The target is an XRE family transcriptional regulator.

Target sequence: MDIKRIWETAGLKQRNEMLTLIVMDGVSYPTAYSWRNGTRRPKPLYQENIRNYVKDVFGIDATVNELFPEKG

Starting nanobody (VHH), numbered sequentially along the chain: QVKLEESGGGLVQAGGSLRLSCAASERLSDDDFMAWFRQAPGAEREFVAVIGWGSDFTYYADSVKGRFTISRDNAKVTVYLQMNNLKREDTAVYFCAVVVVKNPDGEPPAKFYWGQGTQVTVSS

Predicted starting complex, target first:
Amino acid sequence: MDIKRIWETAGLKQRNEMLTLIVMDGVSYPTAYSWRNGTRRPKPLYQENIRNYVKDVFGIDATVNELFPEKG
Amino acid sequence: QVKLEESGGGLVQAGGSLRLSCAASERLSDDDFMAWFRQAPGAEREFVAVIGWGSDFTYYADSVKGRFTISRDNAKVTVYLQMNNLKREDTAVYFCAVVVVKNPDGEPPAKFYWGQGTQVTVSS
């Protein structure tokens, strides 16, 4: 399940927590939205942080490749 | 407009403890967050810890996990940072922030309000 799917099925509180953690890393809101929407892939530096946040906030233990699939 | 007043900074020996406080000027929503950031000389501001205002949600930067504890008092509209086993690398200006959440799917989804900061200096 990729990050867009997880976000779309999450509750409002979980969305707020996840977004807050991402922007706490200094990521701009437009950039965070591009990752969430799948229009841009995050740099490798941020991928593990987001994976950890997904596990801690949503309780989903997904691999980096599942969250951020390579485009074909 | 939320105004923030930080206190509790100072000079402390390595291994010591300090407790920072930050009072907000207005009541916060259960959907809001309060957080601590820090900025060392010549460095960018970095995240330290965050707490949900209406939940048990907390999250810590790896560099402080196990040493720092964030807590809140909703009646006083105040967040605290208990800093134990302080190290020289913890020396920084510590900033309190409120994240006011409006719509996580909107633009902007949230707004940050910042305090002026309080200096923490850890000596050998």

All structures and changes in binding described here come from computation, not from measurement.

## Variant 1: F57W + A110L

The first variant enlarges two binder residues, F57 in CDR2 and A110 in CDR3. Neither has contacts that can be assigned, because the starting design cannot be placed reliably on the target.

The result is a predicted gain, and the variant becomes the running best. W57 lies against the target's E17, L21 and V57 and forms a hydrogen bond to its D56, while L110 meets the target's L19 and T20. Tryptophan offers a broad ring with an NH donor, and leucine reaches nonpolar surface beyond the range of alanine. Either or both could account for the gain.

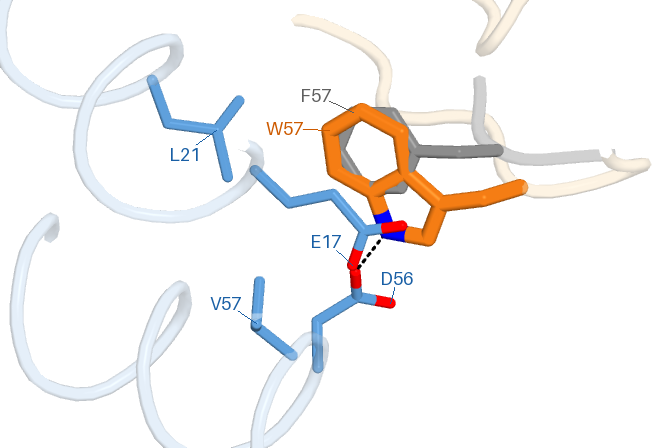
F57W beside the target's E17, L21, D56 and V57, with the old side chain in gray, the new one in orange and target residues in blue. Dashes in these pictures mark polar contacts in a single prediction; some don't hold up in repeat predictions, and the text doesn't count them.

## Variant 2: V101Q + P109F

Both mutations fall in CDR3. In the running best, V101 rests against the target's N16, and P109 against its L19 and Y29.

Together they bring a predicted loss and are not kept. The variant has no dependable binding position, so its new contacts are unknown. Both side chains grow, and the loop may be unable to accommodate one of them.

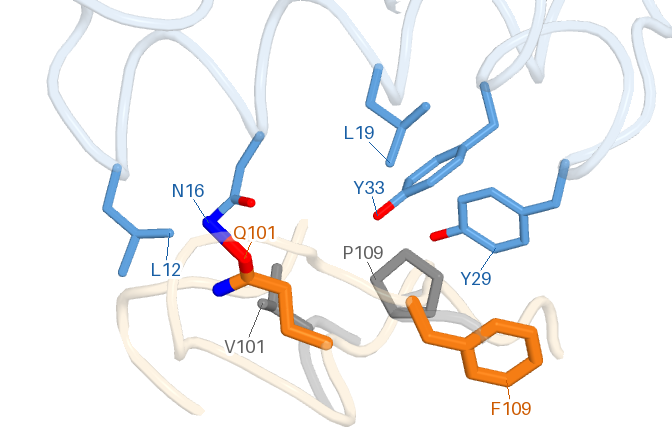
P109F and V101Q with the target's L12, N16, L19, Y29 and Y33.

## Variant 3: P108L + F112A

Again in CDR3, leucine replaces P108, which touches the target's Y29, and alanine replaces F112, which covers the target's V23 and M24.

A predicted loss follows, leaving the running best unchanged. How this variant would sit on the target is uncertain. Removing the phenyl ring probably uncovers a hydrophobic patch, and removing the proline may loosen the loop, but the two effects cannot be separated.

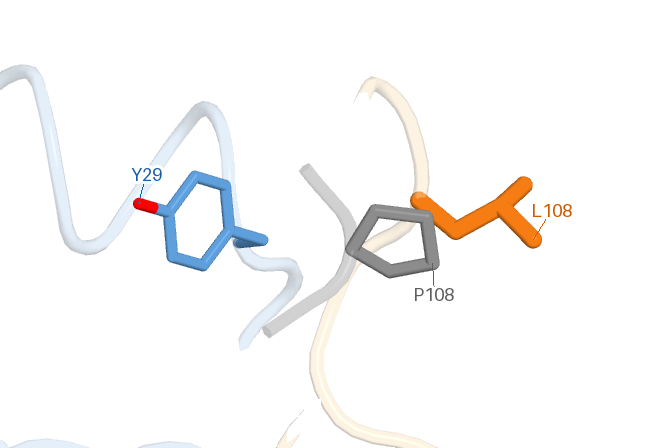
P108L next to the target's Y29.

## Variant 4: W57F + P109I

Binder position 57 returns to phenylalanine, replacing the tryptophan that contacts the target's E17, L21, V57 and D56. Isoleucine replaces P109, which lies on the target's L19 and Y29.

This pair is set aside as a predicted loss, with no reliable model of the complex. Phenylalanine is smaller than tryptophan and has no side-chain donor for D56, which is a plausible cause. The branched isoleucine may also fit poorly.

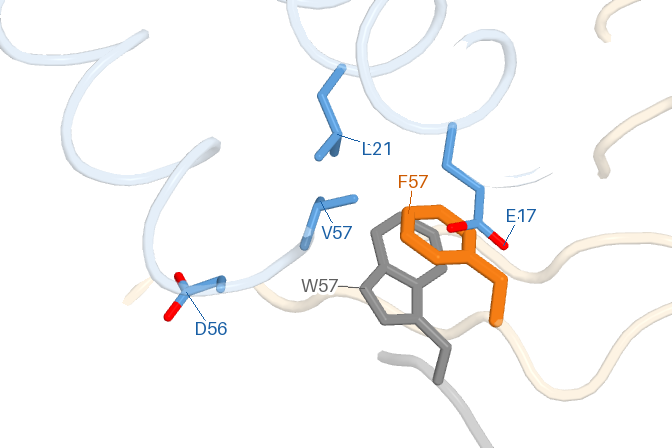
W57F with the target's E17, L21, D56 and V57.

## Variant 5: F33R + T58S

F33, in CDR1, sits against N16, E17 and T20 along a target helix. T58, in CDR2, only grazes the target's D56. They become arginine and serine, respectively.

The outcome is a predicted loss, and both original residues stay. Arginine might seem a natural partner for the target's E17, but the binder finds no well-defined position in which to show such a pairing. A flat ring may cover this helix better than a flexible, charged chain, although the serine could share the blame.

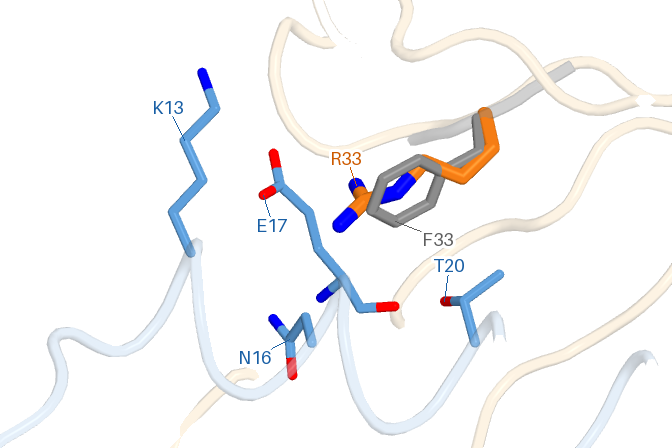
F33R near the target's K13, N16, E17 and T20.

## Variant 6: W57R + E107I

Arginine takes the place of the binder's W57, which spans the target's E17, L21 and V57 and bonds to D56. In CDR3, isoleucine takes the place of E107, which leans on the target's Y33.

These mutations also give a predicted loss and are dropped. The docking is too uncertain to assign contacts. Although arginine complements the acidic E17 and D56 in charge, it is probably a poor substitute for a ring over L21 and V57. Removing the charge at binder position 107 may carry its own cost.

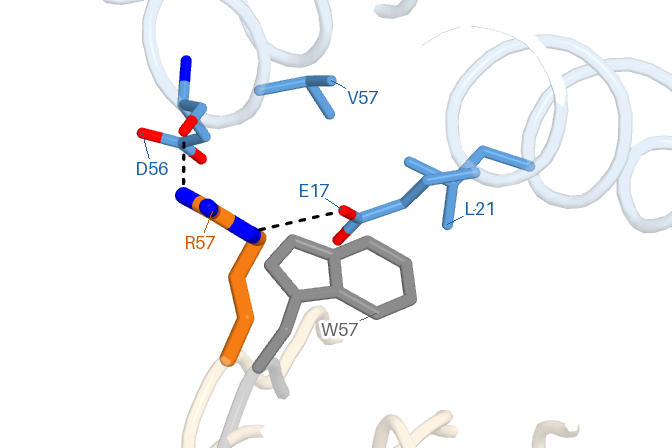
W57R facing the target's E17, L21, D56 and V57.

## Variant 7: W57H + L110I

This variant puts histidine at the binder's W57, the partner of the target's E17, L21, D56 and V57. It also swaps L110, which contacts the target's L19 and T20, for its isomer isoleucine.

The running best holds, as the pair produces a predicted loss and no trustworthy placement. Histidine can donate a hydrogen bond but covers much less surface than tryptophan, and isoleucine branches closer to the backbone than leucine. Either change of shape could weaken the fit.

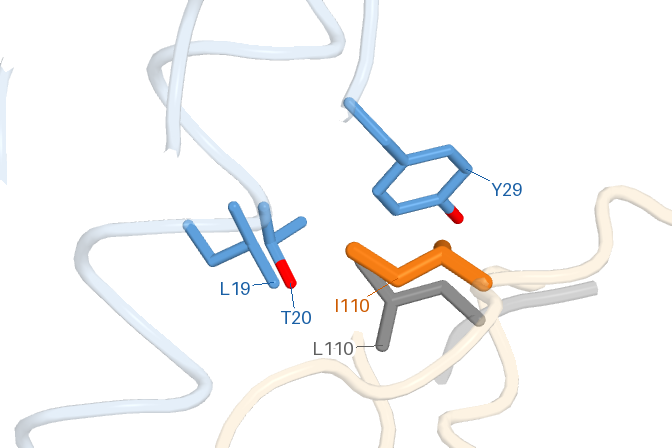
L110I with the target's L19, T20 and Y29.

## Variant 8: W57I

Here the binder's W57 changes alone, to isoleucine. The tryptophan combines contact with the target's E17, L21 and V57 with a hydrogen bond to D56.

The mutation is a predicted loss and is not carried forward. The binder no longer settles into a clear position. Since nothing else changes, the result belongs to position 57, and it suggests that hydrophobic character is not enough without the ring's breadth or its donor.

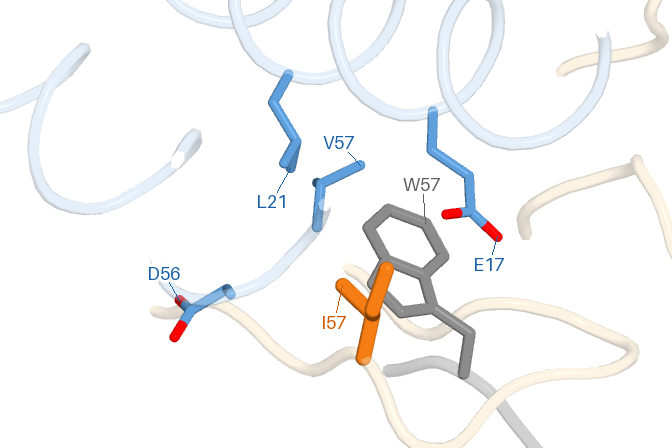
W57I beside the target's E17, L21, D56 and V57.

## Variant 9: Y59G + P108L

Y59, in CDR2, lies against the target's L21, Y53 and D56, sharing L21 and D56 with the binder's W57. It becomes glycine, while P108, next to the target's Y29, becomes leucine.

The predicted loss is large, and the variant is discarded. Its binding geometry is unresolved. Glycine removes a whole aromatic side chain and frees the backbone, which probably undermines the CDR2 contact surface. P108L has now appeared in two losses, but neither tests it alone.

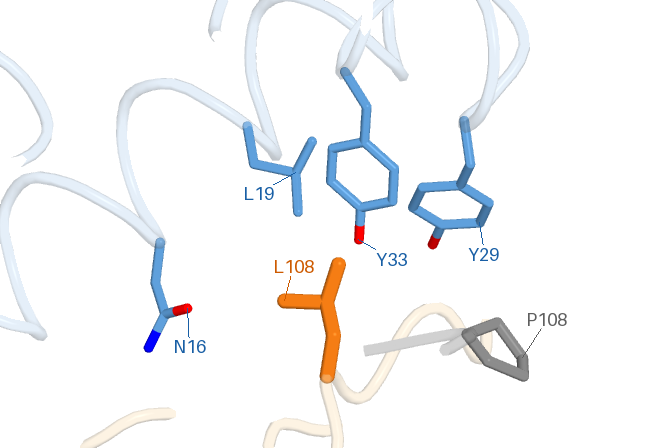
P108L, with the variant laid onto the earlier design's pose, near the target's N16, L19, Y29 and Y33.

## Variant 10: W57N

Asparagine is the sole mutation, replacing the binder's W57 where it meets the target's E17, L21, D56 and V57.

With a predicted loss, this variant does not displace the running best, and no firm arrangement of the complex emerges. An amide can donate a hydrogen bond, but this short side chain may neither reach D56 nor cover L21. A donor by itself appears insufficient.

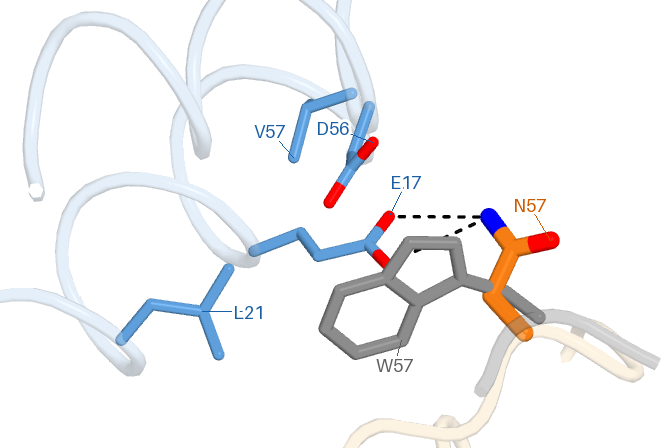
W57N with the target's E17, L21, D56 and V57.

## Variant 11: W57S

The binder's W57 now becomes serine, exchanging the ring that contacts the target's E17, L21, D56 and V57 for a small hydroxyl-bearing group.

A large predicted loss results, so tryptophan stays. The variant cannot be docked with confidence. Serine is the smallest residue tried here and fares worse than isoleucine or asparagine, consistent with a site that needs to be filled. Tryptophan probably suits it by supplying surface and a well-placed donor together.

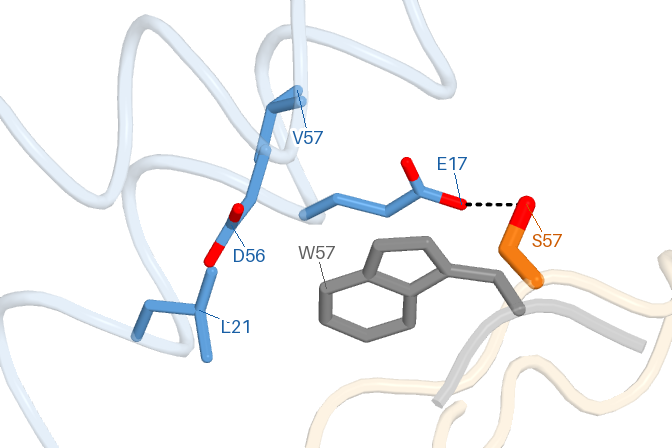
W57S next to the target's E17, L21, D56 and V57.

## Variant 12: G52A + K102R

G52 in CDR2 gains a methyl group, and K102 in CDR3 becomes another positively charged residue. Neither original residue touches the target consistently.

The variant delivers a large predicted gain and becomes the running best, with both mutations carried forward. A52 and R102 make no persistent target contact either, so direct contacts do not explain the result. Alanine might restrict the CDR2 backbone, or arginine might support the shape of CDR3, but neither is tested separately.

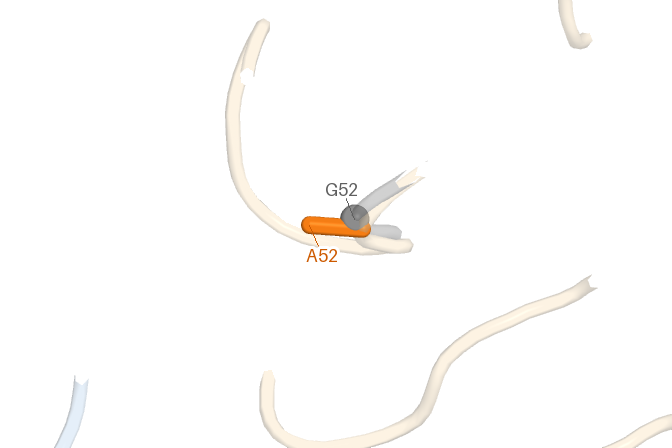
G52A, with no target residue close enough to be drawn.

## Variant 13: D31N

This mutation removes a negative charge from CDR1 while keeping nearly the same shape. D31 has no lasting contact with the target.

Predicted binding is essentially unchanged, and the running best keeps D31. Asparagine likewise makes no regular contact, so the charge at this position seems to matter little.

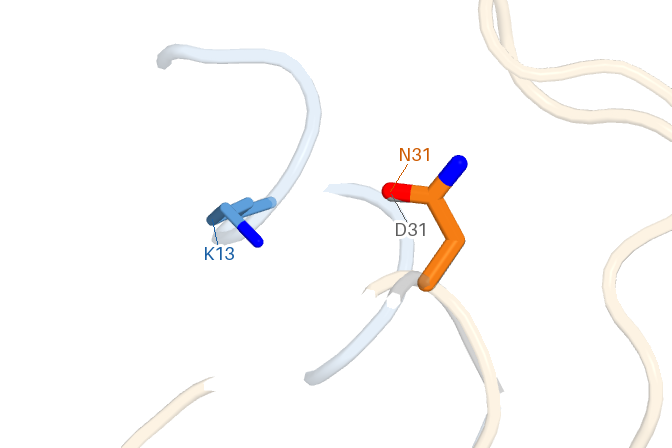
D31N and the target's K13.

## Variant 14: L110V

In the current running best, the binder's L110 nestles among the target's L19, T20, V23 and Y29 and makes a backbone hydrogen bond to Y29. Valine shortens the side chain by one carbon and moves its branch toward the backbone.

This single mutation causes a large predicted loss and is rejected. The binder's position becomes uncertain. Valine probably cannot reach as far into the hydrophobic patch, and its branching may disturb the backbone bond.

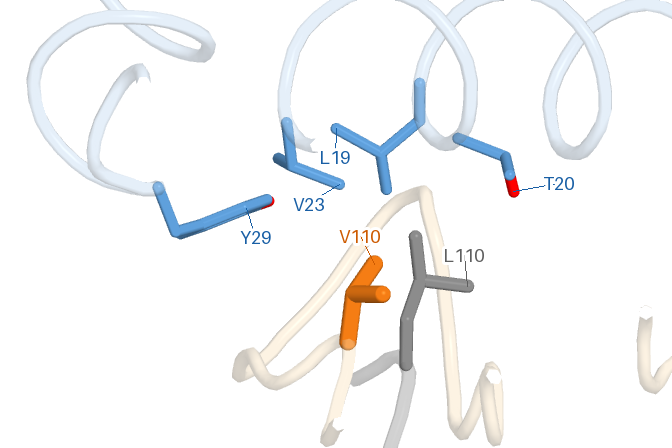
L110V among the target's L19, T20, V23 and Y29.

## Variant 15: D105E + L110I

In CDR3, D105 has no regular target contact and is lengthened to glutamate. L110, with its contacts to the target's L19, T20, V23 and Y29, becomes isoleucine.

The combination gives a large predicted loss and is not adopted. E105 forms a salt bridge with the target's R15, and the binder's V101 gains contact with N16. However, I110 keeps only L19 and T20, losing V23, Y29 and the backbone hydrogen bond, and the binder's A35 loses the target's M24. The new salt bridge apparently cannot offset the poorer hydrophobic fit. Branching near the backbone is a likely cause, as with valine, although D105E may contribute.

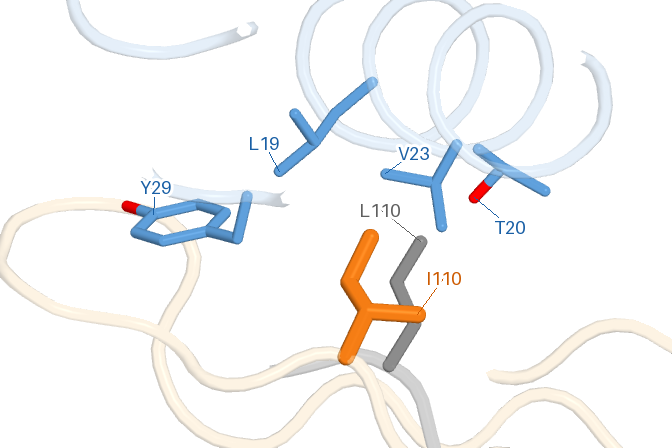
L110I beside the target's L19, T20, V23 and Y29.

## Variant 16: E107D + F112W

Both CDR3 mutations preserve chemical class. E107, which now only brushes the target's Y33, is shortened, and F112, on the target's V23 and M24, is enlarged.

The running best remains in place after a large predicted loss, with no credible docking for the variant. Tryptophan may be too bulky for the space over V23 and M24, or aspartate may be too short to serve the loop as glutamate does.

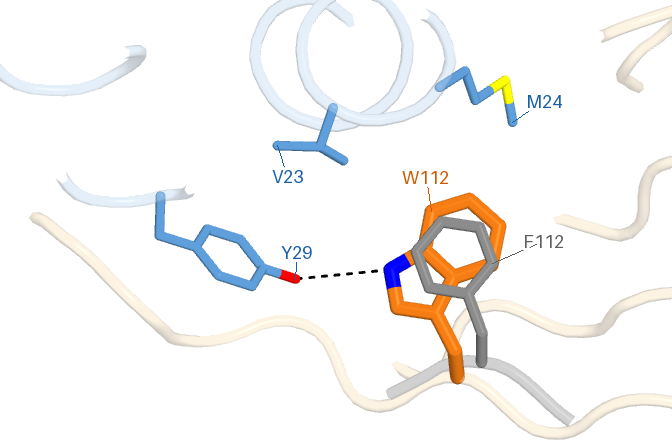
F112W with the target's V23, M24 and Y29.

## Variant 17: A35Y + L110I

A35, in CDR1, touches the target's M24 and becomes tyrosine. Isoleucine again replaces the binder's L110 at the target's L19, T20, V23 and Y29.

Neither mutation is kept, as the predicted loss is large. The model of the complex is too doubtful to give contacts. Where alanine already reaches M24, tyrosine may crowd the interface. Yet L110I accompanies a loss each time it appears, so the cost of A35Y itself is unknown.

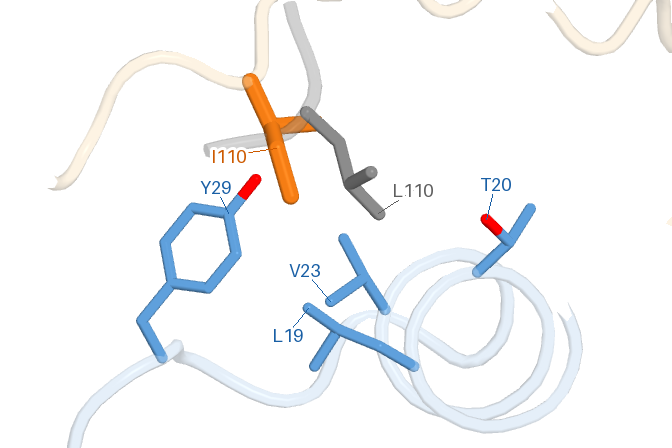
L110I, with the variant laid onto the earlier design's pose, near the target's L19, T20, V23 and Y29.

## Variant 18: P109Q

Glutamine replaces P109 in CDR3, with no other change. In the running best, this proline rests on the target's Y29.

The mutation yields a predicted gain, making this variant the running best. Q109 only skims Y29, but contacts appear elsewhere in the loop: V101 meets the target's N16, N103 meets its L12, and G106 makes a backbone hydrogen bond to its R15. Releasing the proline's constraint probably lets CDR3 settle differently. Phenylalanine and isoleucine also removed the proline, but they are hydrophobic and came with other mutations, so their predicted losses do not contradict this reading.

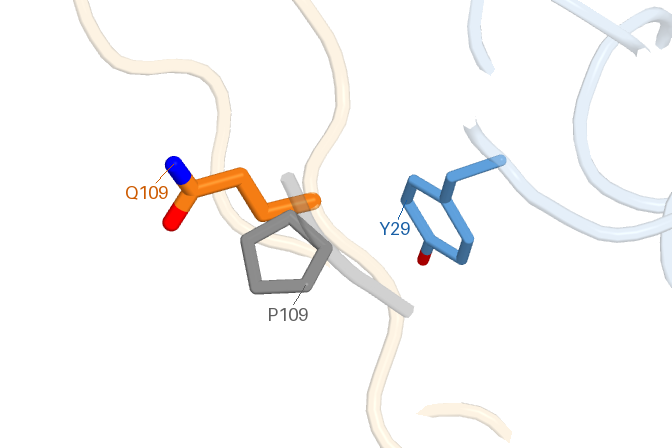
P109Q next to the target's Y29.

## The final design

The best design overall carries G52A + F57W + K102R + P109Q + A110L. It shows a large predicted gain over the start, and its interface is modelled with moderate confidence.

Final sequence: QVKLEESGGGLVQAGGSLRLSCAASERLSDDDFMAWFRQAPGAEREFVAVIAWGSDWTYYADSVKGRFTISRDNAKVTVYLQMNNLKREDTAVYFCAVVVVRNPDGEPQLKFYWGQGTQVTVSS

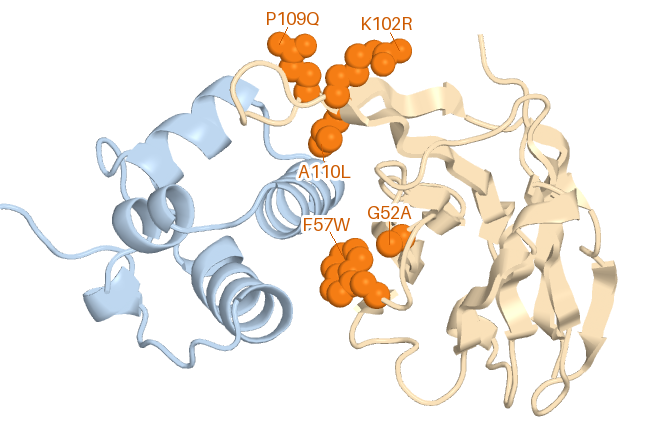
The whole final complex, with the target in pale blue, the binder in pale orange and the side chains that differ from the start as orange spheres.

## What this target wants from a binder

The predictions favor aromatic and nonpolar side chains fitted closely to the target's helices. The clearest preferences are tryptophan at binder position 57, covering the target's E17 and L21 and bonding to D56, and leucine at 110, filling the patch formed by L19, T20, V23 and Y29. Beside them, the binder's Y59 covers L21, Y53 and D56, and its F33 covers N16, E17 and T20. The target's M24 is surrounded by the binder's A35, V50, F112 and framework residues F37 and F47, with F112 also reaching V23. These supporting positions were changed only in pairs or not at all, so their needs are less certain.

CDR3 adds polar contacts in the final model. Its E107 forms salt bridges with the target's R15 and R36 and a hydrogen bond to W7, suggesting a place for a long acidic side chain. The binder's N103 bonds to N16, its G106 backbone bonds to R15, and its P108 lies against W7, R15, N16 and L19. The predictions also favor glutamine over proline at 109, and A52 with R102 as a pair, apparently for indirect reasons.

On this computed evidence, the changes to avoid are smaller residues at 57, valine and probably isoleucine at 110, removal of the interface's aromatic rings, and new charge pairs that come at the expense of hydrophobic fit.